# Minibinder replacements against a stress-response A/B barrel protein

The target is a stress-response A/B barrel domain-containing protein from Hyphomicrobiales.

Target sequence: MQHMAVFNLRYAPESSEEASFIKTIEYLGTLQGVKNYKVWRQTGAQADFAFAISMEFETVADFRSYMLNEDHLNFAYDKWYPHIRNSMDINLEEMTDKEVGRP

Starting binder: GERLTMSMPPLAVEVDGEQLVAIVTFDYDEDDLSDITAIADVTDEDGNVTTLDLTNDPNLVADYDDDDDDDLQVFLVLLEAADGSEPTIRALLQ

This is the structural model for those sequences.
């Protein structure tokens, strides 16, 4: 399954605070069960969120373990939320080939 | 003002001996915090998701520090057990 968060920061674009935050959230990619961790910059002029992170988990159980992991929760409270102006979590399950009509 | 969305960090909630994970998302006007909507996605141990509208739930408590100039908002969420026992979890966000 895919977990994404789209977000805006409390800092001006191209600020040192922005750069520092983007570097700091690399930590999330080191957490147990996290696969294919990526940080994204929005390129659409009309989009509501300037940044995104994405990560993958092999199972729902791995995702639940990540969500409840003390290191993840401490990071979220200490290093993520104080810098976020607004955000949205997006959790996705890949549709099967049968569901989308692939041979 | 601008409408903002904020997804909170996950909360562990225990109901009838089952541990659930709740992600509460607030939608609000940055200039009028009395008009808040709150939606929770609650995931059970099998991965089933139930979506709850908590906006008018009397067990929902949203509290924040209005005298802080740094724009940080703190929401407290109390989820009370269905049998009326003490709330099993509170969310504090600073």
């Amino acid at each position: 399954m895919q977990h994404m968060a789209v977000f805006n920061l409390r800092y001006a674009p191209e600020s040192s605070e922005e750069a520092s935050f983007i570097k700091t959230i690399e930590y999330l990619g080191t957490l147990q069960g996290v696969k294919n961790y990526k940080v994204w910059r929005q390129t659409g002029a009309q989009a509501d969120f300037a940044f995104a992170i994405s990560m993958e988990f092999e199972t729902v159980a791995d995702f639940r373990s990540y969500m409840l992991n003390e290191d993840h929760l401490n990071f979220a409270y200490d290093k993520w939320y104080p810098h976020i102006r607004n955000s949205m979590d997006i959790n996705l399950e890949e549709m099967t080939d049968k569901e989308v009509g692939r041979p | 003002g601008e409408r903002l969305t904020m997804s909170m960090p996950p909360l562990a909630v225990e109901v009838d001996g089952e541990q659930l994970v709740a992600i509460v998302t607030f939608d609000y006007d940055e200039d009028d915090l009395s008009d808040i909507t709150a939606i929770a996605d609650v995931t059970d141990e099998d991965g089933n998701v139930t979506t709850l509208d908590l906006t008018n739930d009397p067990n929902l408590v949203a509290d924040y520090d209005d005298d802080d100039d740094d724009d940080l908002q703190v929401f407290l969420v109390l989820l009370e057990a269905a049998d009326g026992s003490e709330p099993t979890i509170r969310a504090l966000l600073q």

Every structure and outcome here comes from computational prediction, with no assay behind it.

## Round 1: leucine in place of Thr5

The binder's Thr5, in its first strand, pairs backbone to backbone with target Ser87 and rests against target Met88. The predicted effect of leucine is neutral for binding, so the baseline (the best design so far) stays. The backbone pairing survives, but the Met88 contact goes, suggesting that extra hydrophobic bulk alone is not enough.

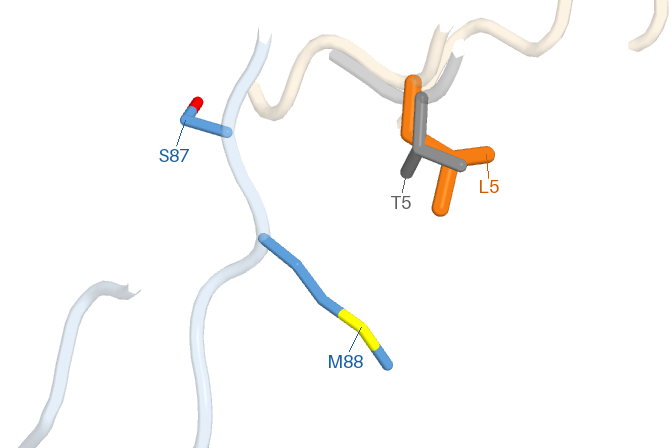
Leucine in place of Thr5 near Ser87 and Met88, with the old side chain gray, the new one orange and target residues blue. The close-ups each come from a single predicted structure, whose polar contacts are dashed; the text follows the consensus of the predictions, so the two can differ.

## Round 2: methionine in place of Leu20

Leu20, in the binder's third strand, only grazes target Arg64. The predicted verdict on methionine is an impaired binder. The variant has no reliable pose, and so faint an original contact does not explain the loss.

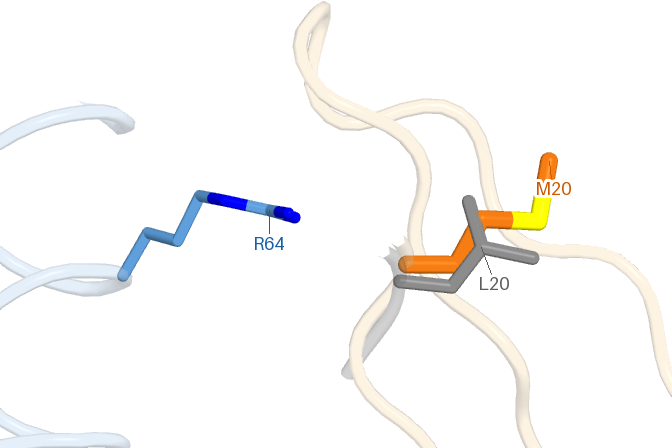
Methionine in place of Leu20, with target Arg64.

## Round 3: glycine, asparagine, asparagine and glutamine in place of Ser7, Tyr28, Asp71 and Phe75

Binder Ser7 pairs with target Ser87, touches Met88 and Asp89, and hydrogen-bonds to the Asp89 backbone. Binder Tyr28, Asp71 and Phe75 brush target Arg85, Arg10 and Tyr81, respectively. Together, the replacements are expected to weaken the complex. No dependable pose emerges. Glycine could loosen the paired strand, but the blame cannot be assigned to one change.

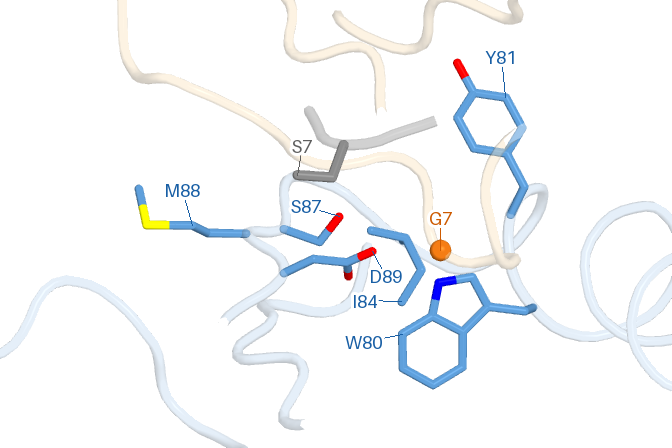
Glycine in place of Ser7, overlaid on the earlier pose, with target residues including Tyr81, Ser87, Met88 and Asp89.

## Round 4: methionine in place of Glu2

Glu2, in a loop at the binder's start, forms a salt bridge with target Arg85. Swap in methionine and predicted binding is much like the baseline's, which stays. Methionine cannot form that bridge, so it may be dispensable, though the variant's pose is too uncertain to say more.

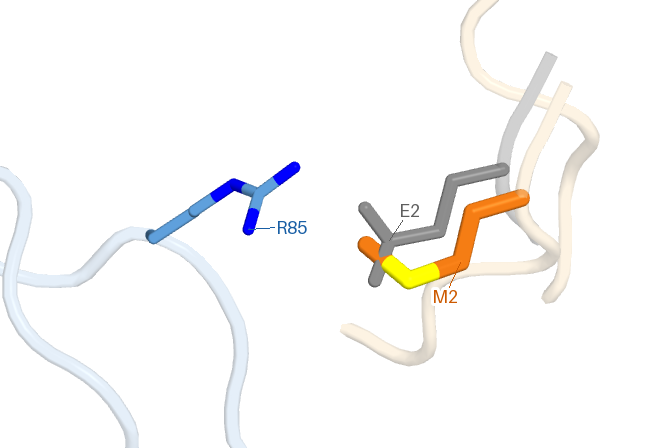
Methionine in place of Glu2, with target Arg85.

## Round 5: glutamate, methionine, valine and glutamate in place of Pro9, Leu11, Gly47 and Leu93

Binder Pro9 lies against target Ala76 and Tyr77, and binder Leu93 against Tyr81. Binder Leu11 and Gly47 skim target Tyr77 and Val60, respectively. The computed effect is unfavorable for binding, and the pose is unresolved. Putting charges against a largely nonpolar surface is a plausible cause, although neither glutamate is tested alone.

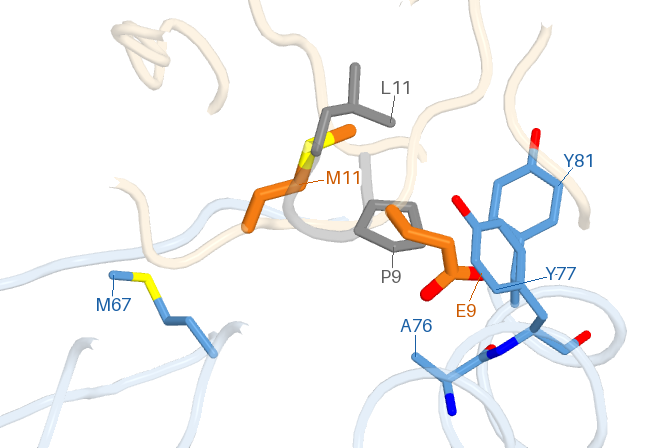
Glutamate in place of Pro9 and methionine in place of Leu11, overlaid on the earlier pose, with target Met67, Ala76, Tyr77 and Tyr81.

## Round 6: isoleucine in place of Thr5

Binder Thr5 again starts out paired with target Ser87 and touching Met88. The predicted verdict is a greatly improved binder, and this becomes the baseline.

Ile5 keeps both contacts, and the binder's Pro10 gains a backbone hydrogen bond to target Tyr77, while contacts with Arg64 and Tyr81 drop away elsewhere. Like threonine, isoleucine branches at the beta carbon, which suits a strand, but it is entirely nonpolar. That combination probably fits Met88 better than either threonine's hydroxyl or leucine's more distant branch.

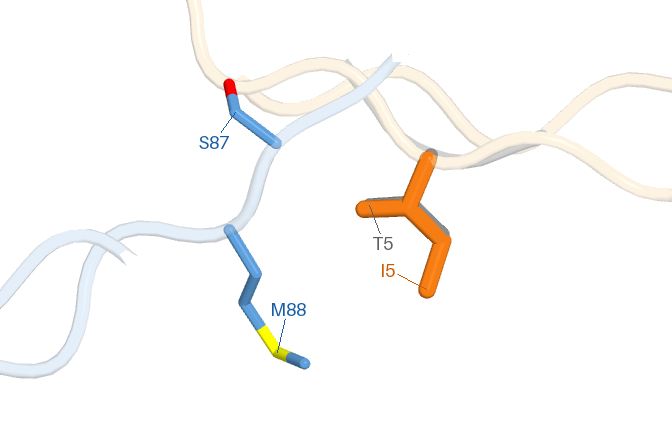
Isoleucine in place of Thr5, with target Ser87 and Met88.

## Round 7: glutamine, leucine, valine and tryptophan in place of Glu2, Pro9, Ala12 and Tyr28

Binder Glu2 bridges to target Arg85, while Pro9 meets target Ala76, Tyr77 and Tyr81 and has a backbone hydrogen bond to Tyr77. Binder Ala12 and Tyr28 lightly touch target Leu68 and Arg85, respectively. This set is expected to weaken the complex severely. It yields no trustworthy pose. Losing proline's rigidity may contribute, but the changes cannot be separated.

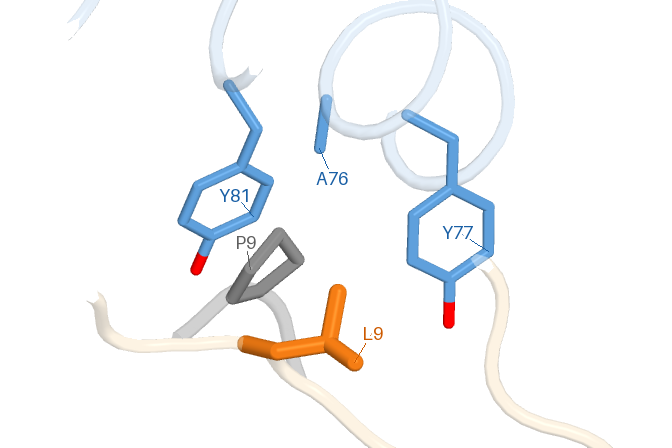
Leucine in place of Pro9, with target Ala76, Tyr77 and Tyr81.

## Round 8: threonine in place of Ser7

Binder Ser7 sits on the paired strand, contacting target Ser87, Met88 and Asp89. Swap in threonine and the design ends up a far weaker binder in the prediction. Threonine keeps the hydroxyl and adds only a methyl group, and without a credible pose the size of the drop is unexplained.

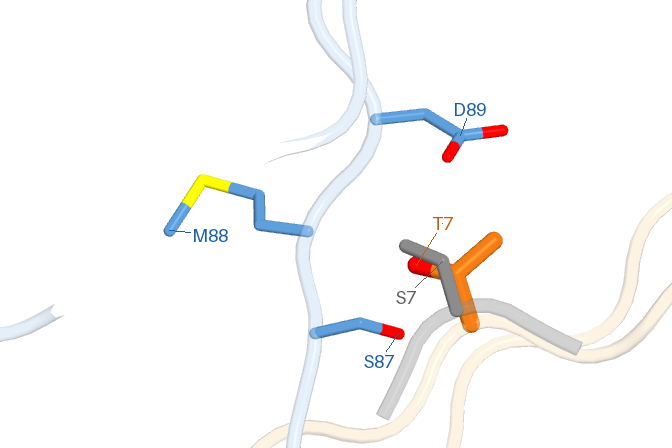
Threonine in place of Ser7, with target Ser87, Met88 and Asp89.

## Round 9: phenylalanine in place of Thr88

Thr88, in the binder's second helix, makes no consistent contact with the target. Phenylalanine's modelled effect is unfavorable for binding. It makes no consistent contact either, and binder Thr43 even regains a backbone hydrogen bond to target Arg64. The contacts do not account for the result.

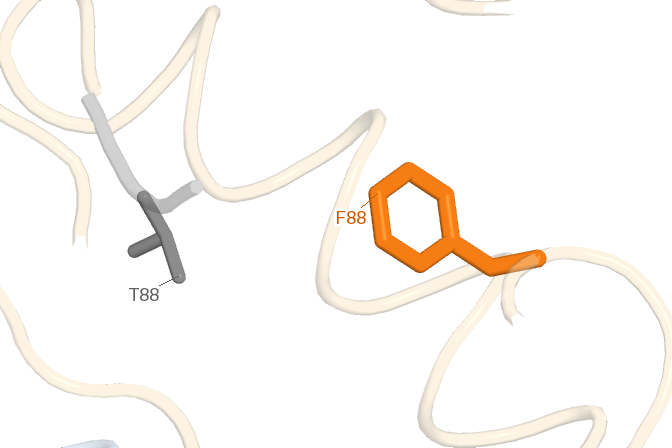
Phenylalanine in place of Thr88, with the old binder overlaid on the new pose and no target residue close enough to draw.

## Round 10: valine in place of Pro9

Pro9, in the loop after the binder's first strand, nestles against target Ala76, Tyr77 and Tyr81. The computed verdict on valine is an impaired binder.

Val9 reaches target Leu73, Ala76 and Tyr81 but leaves Tyr77. Neighboring Pro10 loses target His72, Leu73 and its hydrogen bond to Tyr77. The consecutive prolines probably hold the loop in a shape that fits this surface, which is consistent with both earlier sets that removed Pro9.

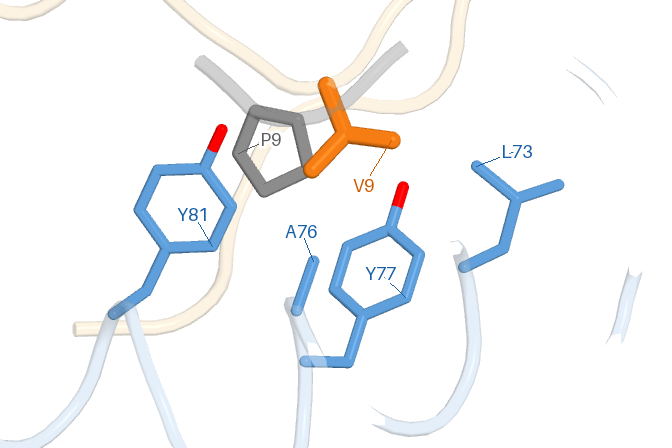
Valine in place of Pro9, with target Leu73, Ala76, Tyr77 and Tyr81.

## Round 11: alanine in place of Glu80

Glu80, in the binder's second helix, has no lasting contact with the target. Alanine here is expected to strengthen the complex greatly, and it joins Ile5 in the baseline.

Ala80 also stays clear of the target, but the interface adjusts. Binder Ser7 and Thr43 gain backbone hydrogen bonds to target Tyr81 and Arg64, respectively, and binder Ala12 meets Leu68, while the loop from Met8 to Pro10 sheds some contacts. The benefit looks indirect, perhaps from alanine's helix preference or the removal of a charge.

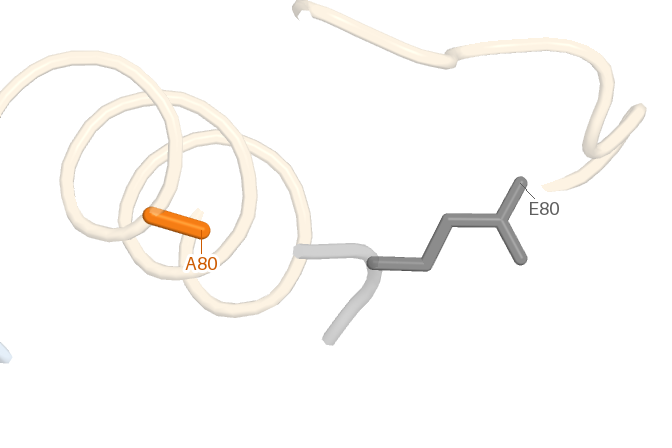
Alanine in place of Glu80, with the old binder overlaid on the new pose and no target residue close enough to draw.

## Round 12: leucine in place of Asp71

In this baseline, Asp71 of the binder's second helix meets target Arg10 through a salt bridge, a backbone hydrogen bond and close packing. Swap in leucine and predicted binding stays about level, so aspartate remains. Leu71 keeps the backbone bond and lies along Arg10 and Arg85, while binder Phe75 loses target Tyr77. Nonpolar contact with the arginine side chains may offset the missing bridge.

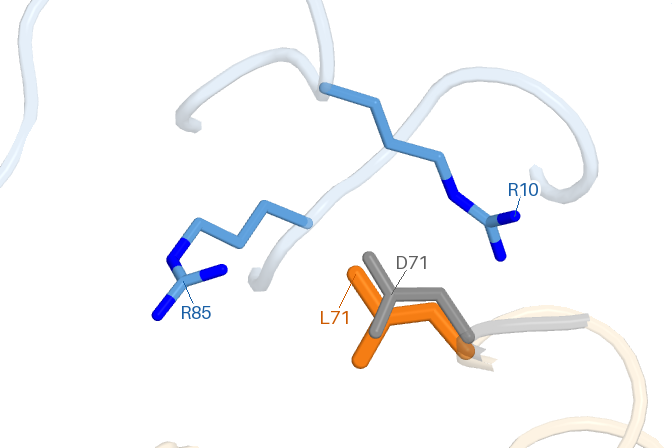
Leucine in place of Asp71, with target Arg10 and Arg85.

## Round 13: threonine, leucine, glutamine and alanine in place of Ser7, Val21, Asp63 and Leu92

Binder Ser7 contacts target Tyr81, Ser87, Met88 and Asp89. Val21, in the binder's third strand, sits against target Arg64, Met67 and Leu68. The binder's helical Asp63 and Leu92 have no persistent target contacts. The predicted effect is favorable for binding, and the whole set enters the baseline.

Thr7 preserves serine's contacts, Leu21 extends to target Phe63 as well, and Gln63 and Ala92 stay off the interface. Fuller hydrophobic packing by Leu21 is a plausible explanation, but it is not isolated. Threonine alone at position 7 fared very poorly in round 8, so its effect apparently depends on the surrounding sequence.

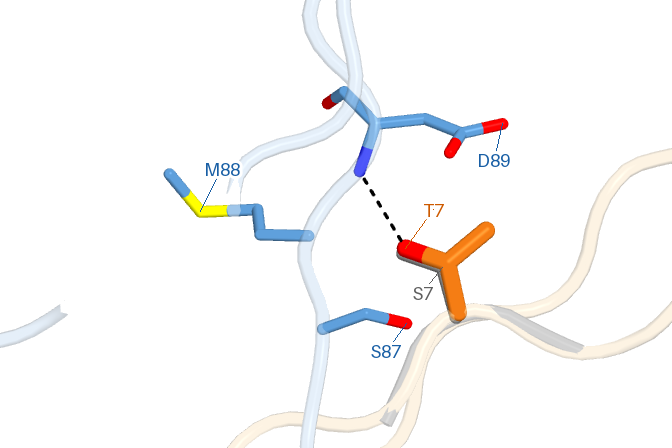
Threonine in place of Ser7, with target Ser87, Met88 and Asp89.

## Round 14: lysine in place of Glu45

Glu45, in a binder loop, leans on target Arg64. The modelled verdict on lysine is an equivalent binder, and the baseline holds. Lys45 only brushes target Val60 and Arg64. Since reversing the charge matters so little, this contact is probably peripheral.

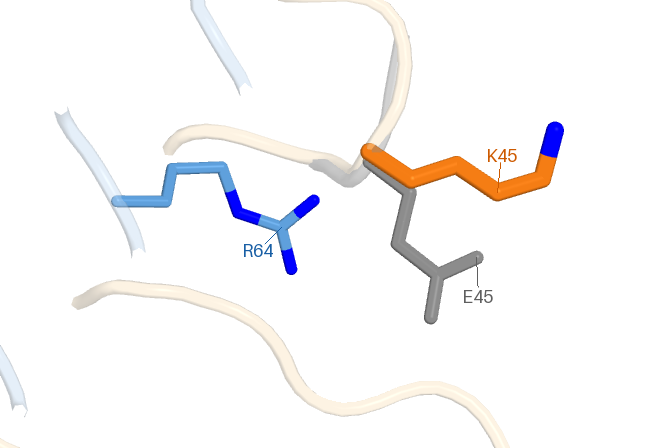
Lysine in place of Glu45, with target Arg64.

## Round 15: glutamate in place of Gly47

Gly47, in the binder's fifth strand, is just within reach of target Val60. Glutamate is expected to weaken the complex. Glu47 presses against Val60, and binder Glu45 loses target Arg64. A carboxylate is a poor partner for valine, and any side chain may strain a backbone suited to glycine, which would also fit the set containing Val47 in round 5.

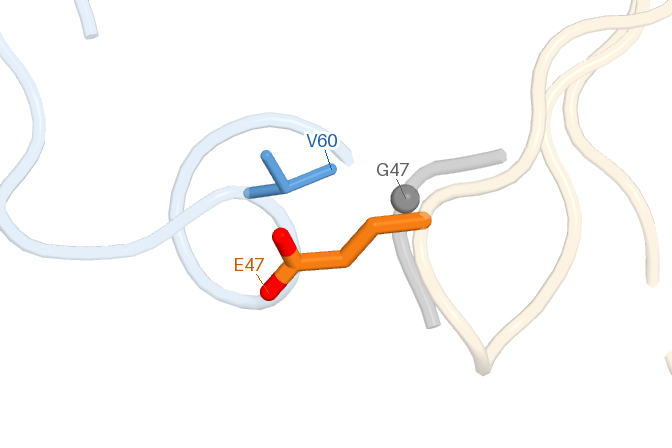
Glutamate in place of Gly47, with target Val60.

## Round 16: serine in place of Leu72

Leu72, in the binder's second helix, makes glancing contact with target Arg10. Swap in serine and the design is predicted to bind much like the baseline, which is kept. Ser72 has no regular target contact, so leucine's touch probably contributes little.

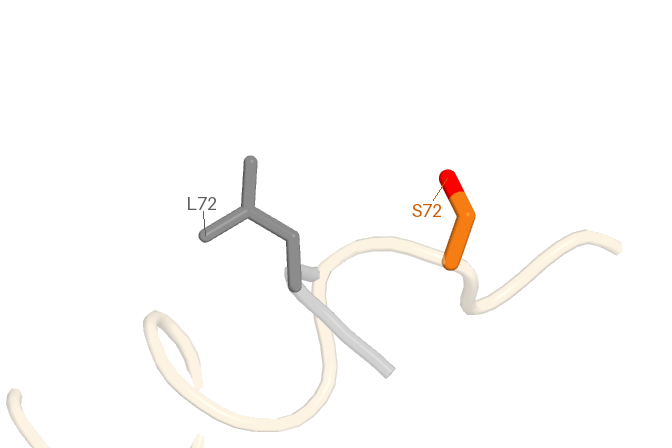
Serine in place of Leu72, with the old binder overlaid on the new pose and no target residue close enough to draw.

## Round 17: lysine in place of Ile5

Binder Ile5 pairs with target Ser87 and lies against Met88. The computed effect of lysine is strongly unfavorable for binding.

Lys5 retains both contacts, but the pose shifts. Binder Thr7 loses Met88 and its hydrogen bonds to target Tyr81 and Asp89, while Met8 and Pro9 pick up target Tyr81 and Ala76, respectively. A flexible, charged side chain probably seats the strand less well than compact, nonpolar isoleucine.

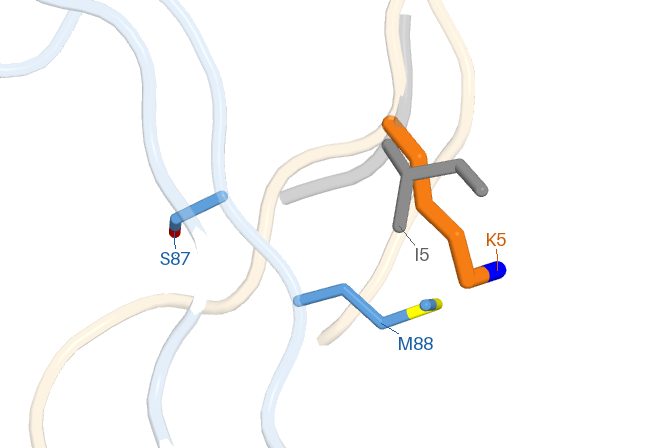
Lysine in place of Ile5, with target Ser87 and Met88.

## Round 18: leucine in place of Thr7

Binder Thr7 hydrogen-bonds to target Tyr81, Ser87 and the Asp89 backbone, and touches Met88 and Asp89. The predicted verdict on leucine is a badly impaired binder.

Leu7 keeps its backbone bonds to Tyr81 and Ser87 and still touches Asp89, but loses Met88 and the bond to the Asp89 backbone. The site seems to need a small hydroxyl-bearing side chain, though round 8 shows that this alone is no guarantee.

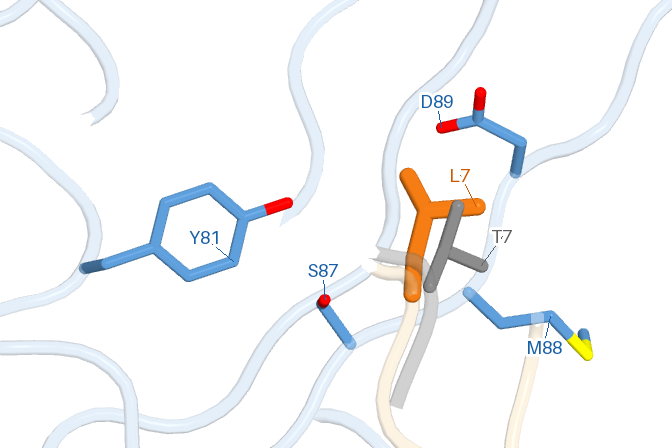
Leucine in place of Thr7, with target Tyr81, Ser87, Met88 and Asp89.

## Round 19: glutamate in place of Gln19

Gln19, in the binder's third strand, hydrogen-bonds through its backbone to target Arg64. Glutamate is expected to leave the complex essentially unchanged, and it is not carried forward. Glu19 keeps that bond and touches target Leu68. A backbone interaction is likely indifferent to so similar a side chain.

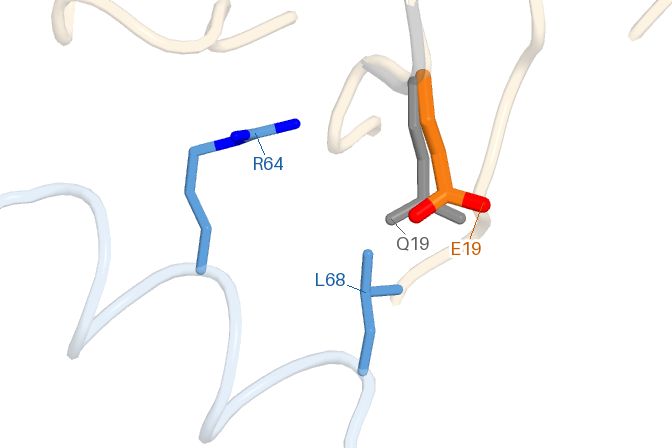
Glutamate in place of Gln19, with target Arg64 and Leu68.

## What this target wants from a binder

The best design is the one from round 13, carrying Ile5, Thr7, Leu21, Gln63, Ala80 and Ala92. It has a confidently modelled interface and is predicted to bind far better than the starting binder.

Final binder: GERLIMTMPPLAVEVDGEQLLAIVTFDYDEDDLSDITAIADVTDEDGNVTTLDLTNDPNLVAQYDDDDDDDLQVFLVLLAAADGSEPTIRAALQ

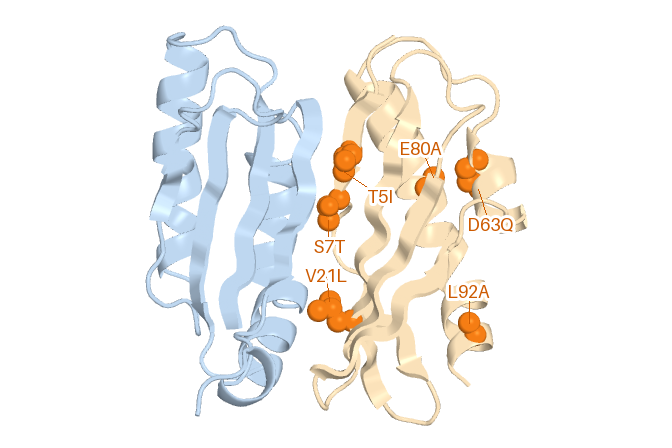
The final complex, with the target pale blue, the binder pale orange and side chains that differ from the start as orange spheres.

The predictions favor a binder strand paired with target Ser87. Position 5 does best with a beta-branched, nonpolar side chain against Met88. Position 7 prefers a small hydroxyl-bearing one that reaches the Asp89 backbone, with serine or threonine chosen according to context.

They also favor a rigid Pro9–Pro10 loop against target Met67, His72, Leu73, Tyr77 and Tyr81. Beside it, the best design covers target Phe63, Met67 and Leu68 with nonpolar Ala12, Leu21 and Ile23, although their individual contributions are untested. Away from the interface, alanine is strongly preferred to glutamate at binder position 80.

Charges at binder positions 2, 19, 45 and 71 appear to matter little. The replacements to avoid, by these predictions, are lysine at binder position 5, leucine at 7, anything tried in place of Pro9, methionine at 20, glutamate at 47 and phenylalanine at 88.